Nanobody mutations against a bacterial 1,4-alpha-glucan branching enzyme

Target enzyme, possibly a single domain: MSETQSTRDHETIRAWAEERDGRPAKIETSGEGGILRIDFRDPDDRMTVIEWEEFFEIFDESDLDFLYQEKTEDGGTSRFNKFVSAS

Starting nanobody, numbered sequentially: EVQLQASGGGLVQAGGSLRLSCAASGSLSSNAVMAWYRQSPGKERELVAKSVRGVTDYADSVKGRFTISNDAAKNTVDLQMNSLKPEDTAVYYCNAFFDSDDPDGEGWEDVWGQGTQVTVSS

Backbone model:
Amino acid sequence: MSETQSTRDHETIRAWAEERDGRPAKIETSGEGGILRIDFRDPDDRMTVIEWEEFFEIFDESDLDFLYQEKTEDGGTSRFNKFVSAS
Amino acid sequence: EVQLQASGGGLVQAGGSLRLSCAASGSLSSNAVMAWYRQSPGKERELVAKSVRGVTDYADSVKGRFTISNDAAKNTVDLQMNSLKPEDTAVYYCNAFFDSDDPDGEGWEDVWGQGTQVTVSS
């Protein structure tokens, strides 16, 4: 059974993503803020790859938790992730 | 599972109006990006309008003529198209890009409706 973990630690999130060839990204809007994503595919015209510094600024300002899994049910490397409101 | 159904296309004279509707079957997250794209023969699909968190964005070629609107109660996203031009002739597609709970996925899903033909005659 895959185990879902939760973290707010920036280094844990960055390491998890980079081990899986994920890059920090956001969905742009003409309003304020963006919607955070980890981009495992490139390019995608609906997401903008950003630097980790900007990513974590948005993450902290939005008061998010990062949900993730290390392994799939079959024991392979998981890319499952979600950003959820901490409150 | 989310499915999208687009409707409302047709034949109209230049200067006329049409309203496209996209109905979703299923629940979408509040962060879902709802969009209308169009594709003319021999050309790449292009974004026409999108809506996310109540913020709307439009392609320059349709600003002031097209309006995207969401109705959460009806679970629809509509595109009102006014002052239509022959250059607006295309197949129009609705799209939802949203958070996914699929444990084998990458955290998001991308769903497309069937196209609806809009033809604007001169």

Every structure and effect on binding described here came from computation, not experiment.

Round 1. Threonine went in place of the nanobody's Ser100, a CDR3 residue that grazed target Phe80 and Lys82. The variant was expected to bind about as well as the parent sequence and was not kept. Threonine only brushed Phe80, so its extra methyl group apparently found little to do.

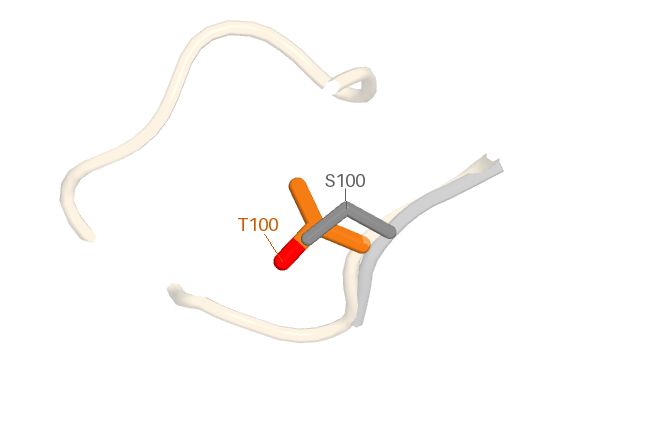
Threonine in place of Ser100, with no target residue near enough to draw; close-ups show old side chains gray, new ones orange and target residues blue. Here and below, any dashes link polar atoms that lie close in one sampled model; the text counts only contacts that most of the models share.

Round 2. Asparagine replaced Pro103, which skimmed target Gln69, Ser78 and Phe80, and tryptophan replaced Asp110, which formed a salt bridge with target Arg46. A far weaker binder was predicted, and it could not be placed reliably on the target. Losing the charge pair or proline's rigidity could have been responsible.

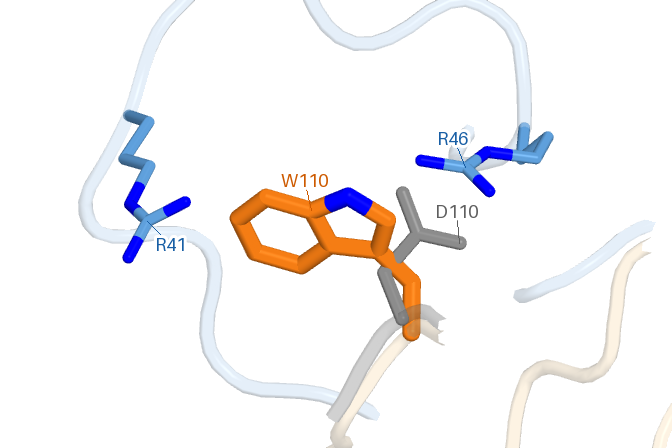
Tryptophan in place of Asp110, overlaid on the earlier pose, with target Arg41 and Arg46.

Round 3. Leucine took the place of CDR2's Val55, which lay against target Ser30 and Gly31, and alanine that of Gly107, lightly touching target Arg79 and Asn81. Expected binding hardly moved, and the parent sequence stayed. Leucine met target Thr29 and alanine target Phe40, but gains and losses around the interface seemed to cancel.

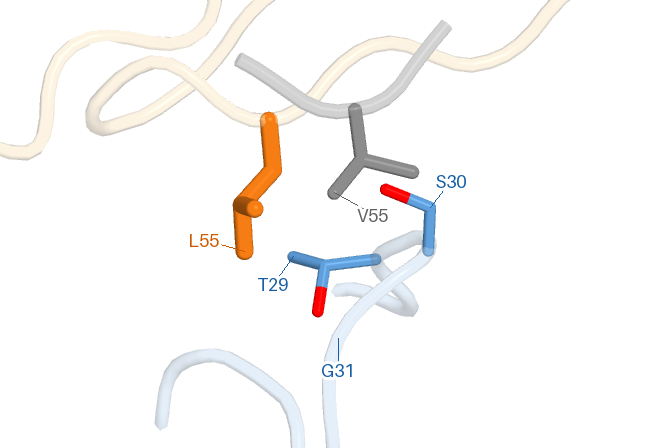
Leucine in place of Val55, with target Thr29, Ser30 and Gly31.

Round 4. Leucine replaced Phe97, isoleucine Phe98, and threonine Ser100. Phe97 had rested against target Ile27, Arg46 and Met47, Phe98 grazed target Arg37, and Ser100 brushed target Phe80 and Lys82. This was expected to be a stronger binder and became the parent sequence. Leu97 kept only Arg46, Ile98 had no lasting contact, and Thr100 skimmed Phe80. The nanobody's Val33 and Tyr37 now reached Arg46, and its Leu47 reached target Asp45, although CDR2 lost hydrogen bonds. A smaller residue 97 may have let the framework settle closer, but that mutation was not tested alone.

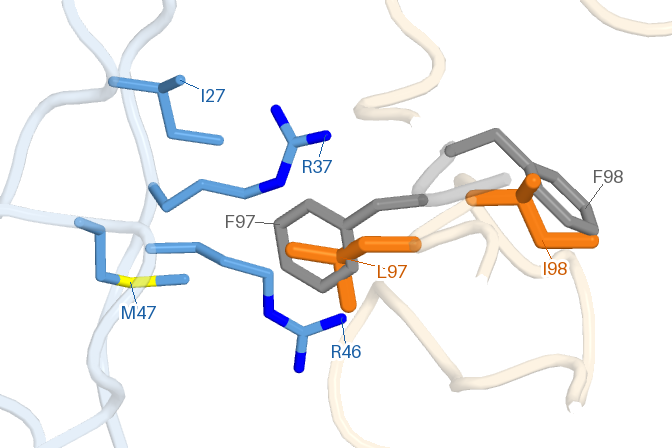
Leucine and isoleucine in place of Phe97 and Phe98, with target Ile27, Arg37, Arg46 and Met47.

Round 5. Isoleucine was tried in place of Gly107, at the edge of target Arg79 and Asn81, with glutamate in place of Asp110, by now paired with target Arg41 as well as Arg46. Predicted binding fell sharply, and no dependable arrangement emerged. Either a branched side chain crowding the loop or a longer acid could explain it.

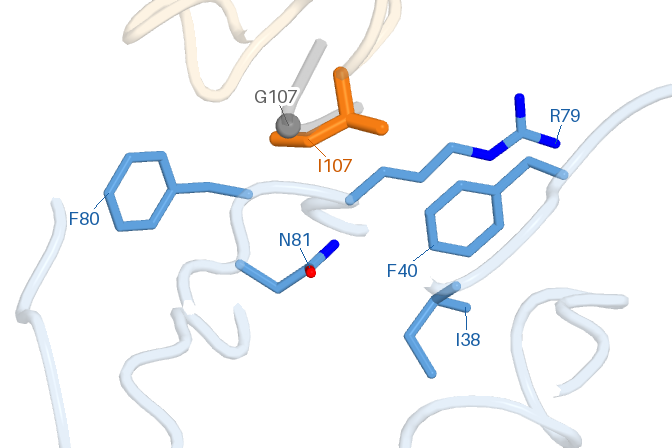
Isoleucine in place of Gly107, with target Ile38, Phe40, Arg79, Phe80 and Asn81.

Round 6. Aspartate replaced CDR2's Arg53, which leaned on target Ile35; glutamate replaced Leu97, against target Arg46; and arginine replaced Gly105, grazing target Arg79 and Phe80. The result was expected to be a much weaker binder, with an uncertain position on the target. An acid near Arg46 was no guarantee of a gain, though the changes in charge could not be judged separately.

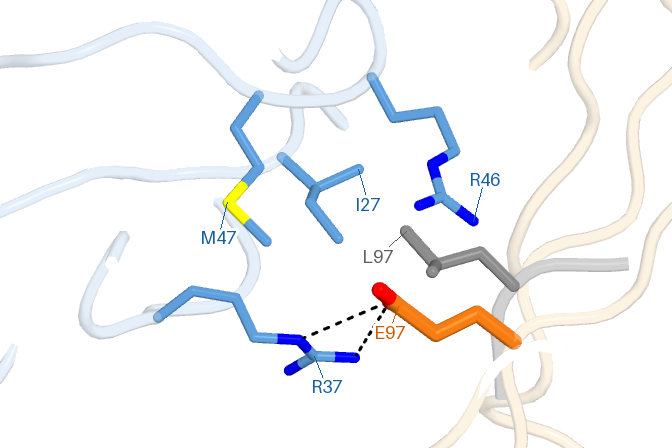
Glutamate in place of Leu97, with target Ile27, Arg37, Arg46 and Met47.

Round 7. Serine went in place of Asp101, the salt-bridge partner of target Lys82, and aspartate in place of Gly107, beside target Arg79 and Asn81. Far weaker binding was expected. Ser101 made no lasting contact. Asp107 hydrogen-bonded to Asn81 and touched target Phe40, while the nanobody's Glu106 lost its packing against Phe40 and Arg79. The new contacts probably could not repay those losses.

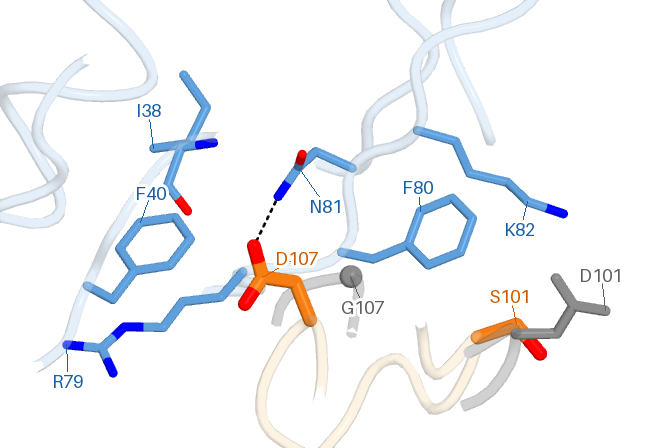
Aspartate and serine in place of Gly107 and Asp101, with target Phe40, Arg79, Asn81 and Lys82.

Round 8. Phenylalanine replaced Asp101, paired with target Lys82, and lysine replaced Trp108, which lay against target Arg37, Arg41 and Met47 and hydrogen-bonded to the backbone of target Ile38. The pair was expected to make a weaker binder. Phe101 still touched Lys82, but Lys108 kept only Arg37, and the nanobody's Glu106 and Asp110 both lost their salt bridges to Arg41. A positive charge plausibly suited this arginine-rich patch poorly.

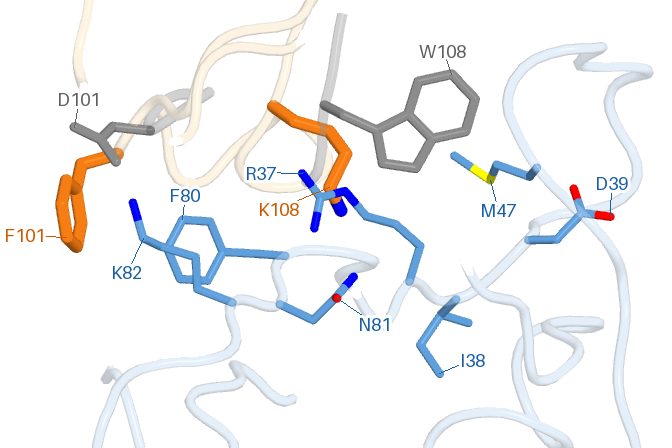
Lysine and phenylalanine in place of Trp108 and Asp101, with target Arg37, Ile38, Met47 and Lys82.

Round 9. The only mutation was phenylalanine in place of Trp108, whose ring met target Arg37, Arg41, Met47 and the Ile38 backbone. A stronger binder was expected, and it became the parent sequence. Phe108 gave up the hydrogen bond but retained the side-chain packing. Aromatic rings sit well against arginine and methionine, and the smaller one probably fitted more comfortably.

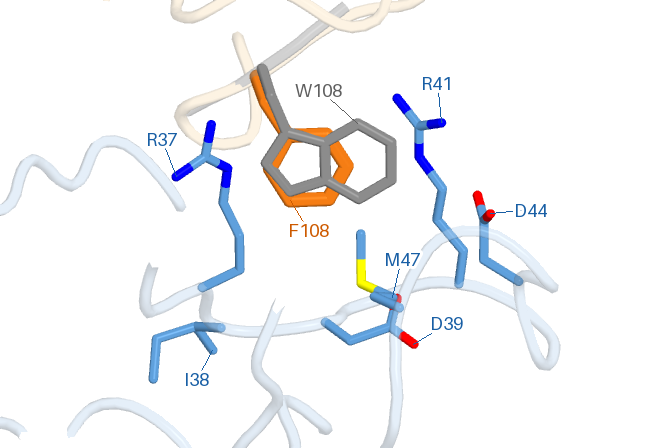
Phenylalanine in place of Trp108, with target Arg37, Ile38, Arg41 and Met47.

Round 10. Glutamate alone replaced Asp110, which bridged target Arg41 and Arg46. This variant was expected to be a far weaker binder and found no reliable placement. Since the charge was unchanged, aspartate's shorter reach seemed to matter. This mutation could by itself have accounted for round 5.

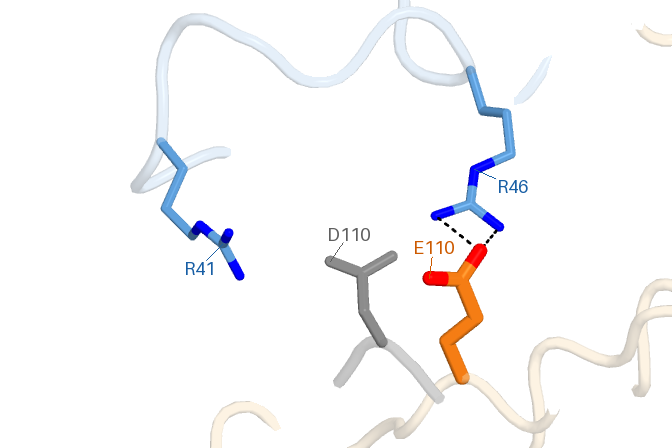
Glutamate in place of Asp110, with target Arg41 and Arg46.

Round 11. Isoleucine went in place of Arg53, next to target Ile35, and tryptophan in place of Leu97, next to target Arg46. Expected binding dropped steeply. Ile53 kept Ile35, and Trp97 reached target Ile27 and Met47 as well as Arg46. However, the nanobody's Tyr37 lost its hydrogen bond to Arg46, and its Phe108 left target Arg37 and Met47. The large ring may have displaced its neighbors, the reverse of round 4.

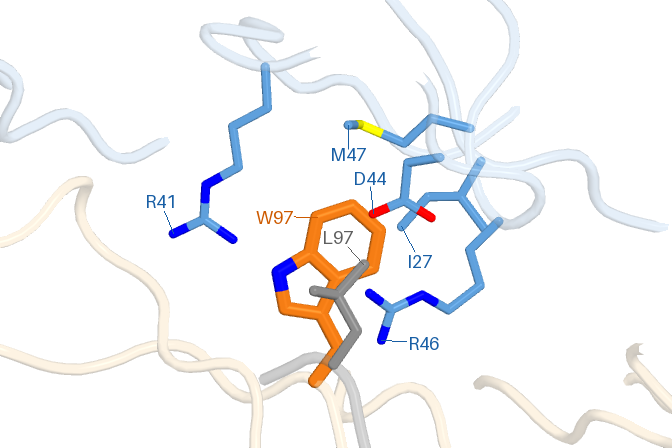
Tryptophan in place of Leu97, with target Ile27, Arg46 and Met47.

Round 12. Serines replaced Asp102 and Glu106, and tryptophan replaced Phe108. Asp102 had grazed target Phe80. Glu106 had salt-bridged target Arg41 and Arg79, touched Phe40 and made a backbone hydrogen bond to Asn81, while Phe108 met target Arg37, Arg41 and Met47. A much weaker binder was predicted. Ser102 still grazed Phe80, Ser106 kept Phe40 and Asn81 but neither salt bridge, and Trp108 touched only Arg37. Loosening the hold on Arg41 from both positions was a likely cause.

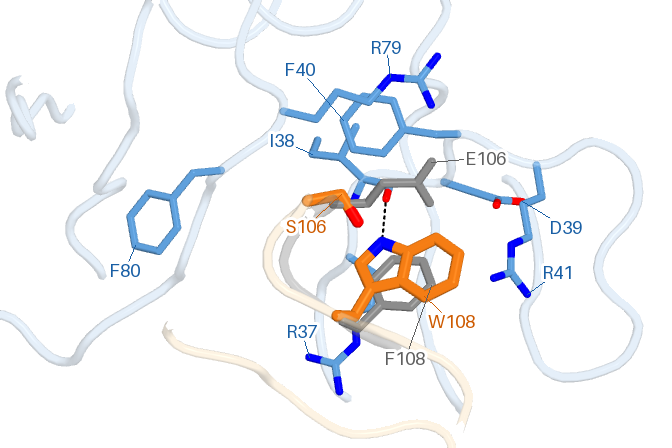
Serine and tryptophan in place of Glu106 and Phe108, with target Arg37, Phe40, Arg41 and Arg79.

Round 13. Aspartate replaced CDR1's Asn31, against target Ile35; alanine replaced Val55, against target Thr29 and Ser30; and serine replaced Gly105, whose backbone hydrogen-bonded to that of target Phe80. The variant was expected to be neither stronger nor weaker and was set aside. Ala55 and Ser105 preserved those contacts, Asp31 lost Ile35, and the nanobody's Glu106 let go of target Arg79 and Asn81, suggesting some tolerance there.

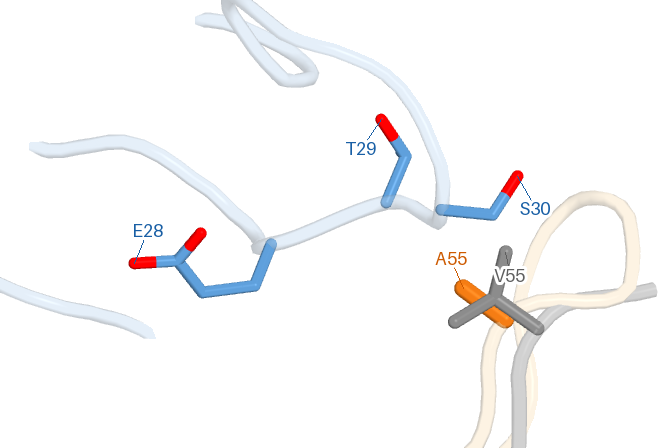
Alanine in place of Val55, with target Glu28, Thr29 and Ser30.

Round 14. Serine went in place of CDR2's Asp57, which by then had no lasting target contact, and arginine in place of Asp104, which brushed target Thr72 and Glu73. This was expected to be a stronger binder and became the parent sequence. Neither new residue held a steady contact, though the nanobody's Tyr37 gained packing against target Asp45. Contacts explained little here, but shedding negative charge near an acidic target may have helped.

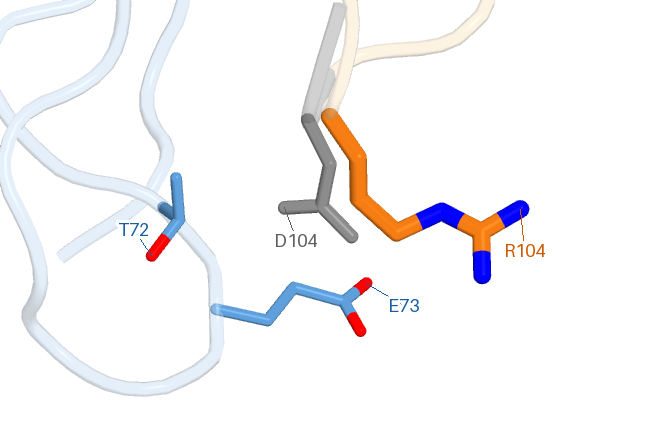
Arginine in place of Asp104, with target Thr72 and Glu73.

Round 15. Arginine replaced Leu97, against target Arg46; valine replaced Thr100, skimming target Phe80; and asparagine replaced Gly107, near target Arg79 and Asn81. Binding was expected to be far weaker, and the complex could not be modelled with confidence. Repulsion from Arg46 was plausible, as was crowding at position 107.

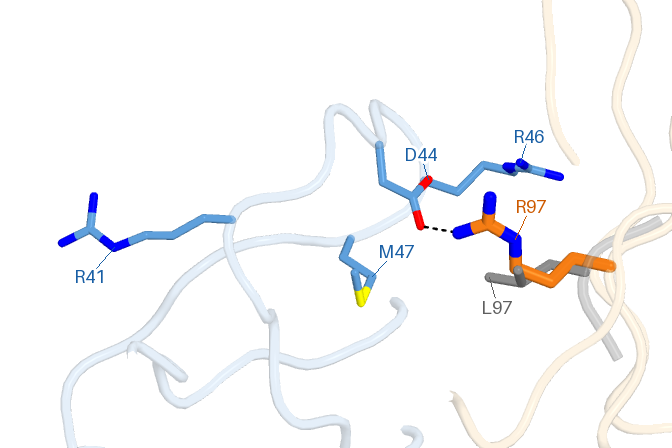
Arginine in place of Leu97, with target Arg41, Asp44, Arg46 and Met47.

Round 16. Glutamate went in place of Asp101, the partner of target Lys82. The prediction was a much weaker binder, so the parent sequence stood. The salt bridge survived, leaving the drop unexplained by contacts.

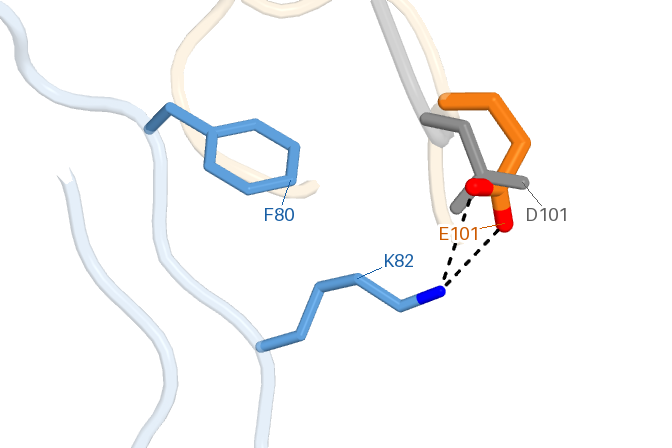
Glutamate in place of Asp101, with target Phe80 and Lys82.

The best design came from round 14 and carried Ser57, Leu97, Ile98, Thr100, Arg104 and Phe108. It was expected to be a far stronger binder than the starting nanobody, with moderate confidence in its modelled interface.

Final nanobody: EVQLQASGGGLVQAGGSLRLSCAASGSLSSNAVMAWYRQSPGKERELVAKSVRGVTSYADSVKGRFTISNDAAKNTVDLQMNSLKPEDTAVYYCNALIDTDDPRGEGFEDVWGQGTQVTVSS

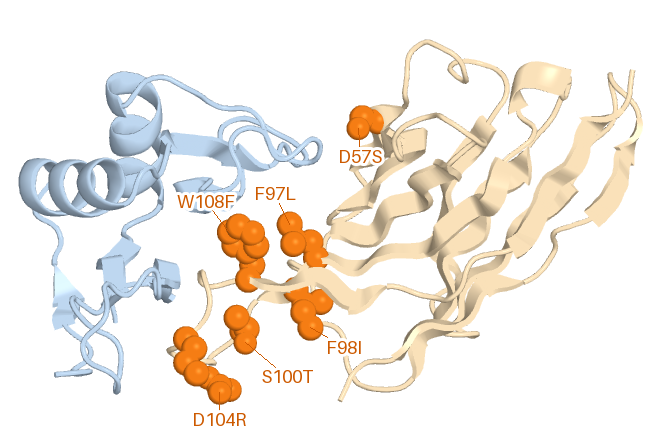
The final complex, with the target pale blue, the nanobody pale orange and the side chains that differ from the start as orange spheres.

The predictions favored a CDR3 that answered the target's basic residues with precisely placed acids: Asp99 for Arg37, Asp101 for Lys82, Glu106 for Arg41 and Arg79, and Asp110 for Arg41 and Arg46. At 101 and 110, even glutamate was a poor substitute. They also favored moderately sized hydrophobic side chains: Phe108 against target Arg37, Arg41 and Met47, and Leu97 against target Arg46, which the nanobody's Val33, Tyr37, Leu47, Lys50 and Asn95 also surrounded. Positions 55 and 100 tolerated modest changes, and acids at 57 and 104 were unnecessary. Tryptophan at 108 was disfavored. So, on the less certain evidence of combined mutations, were lysine at 108, bulk or charge at 97, and anything larger than alanine at 107.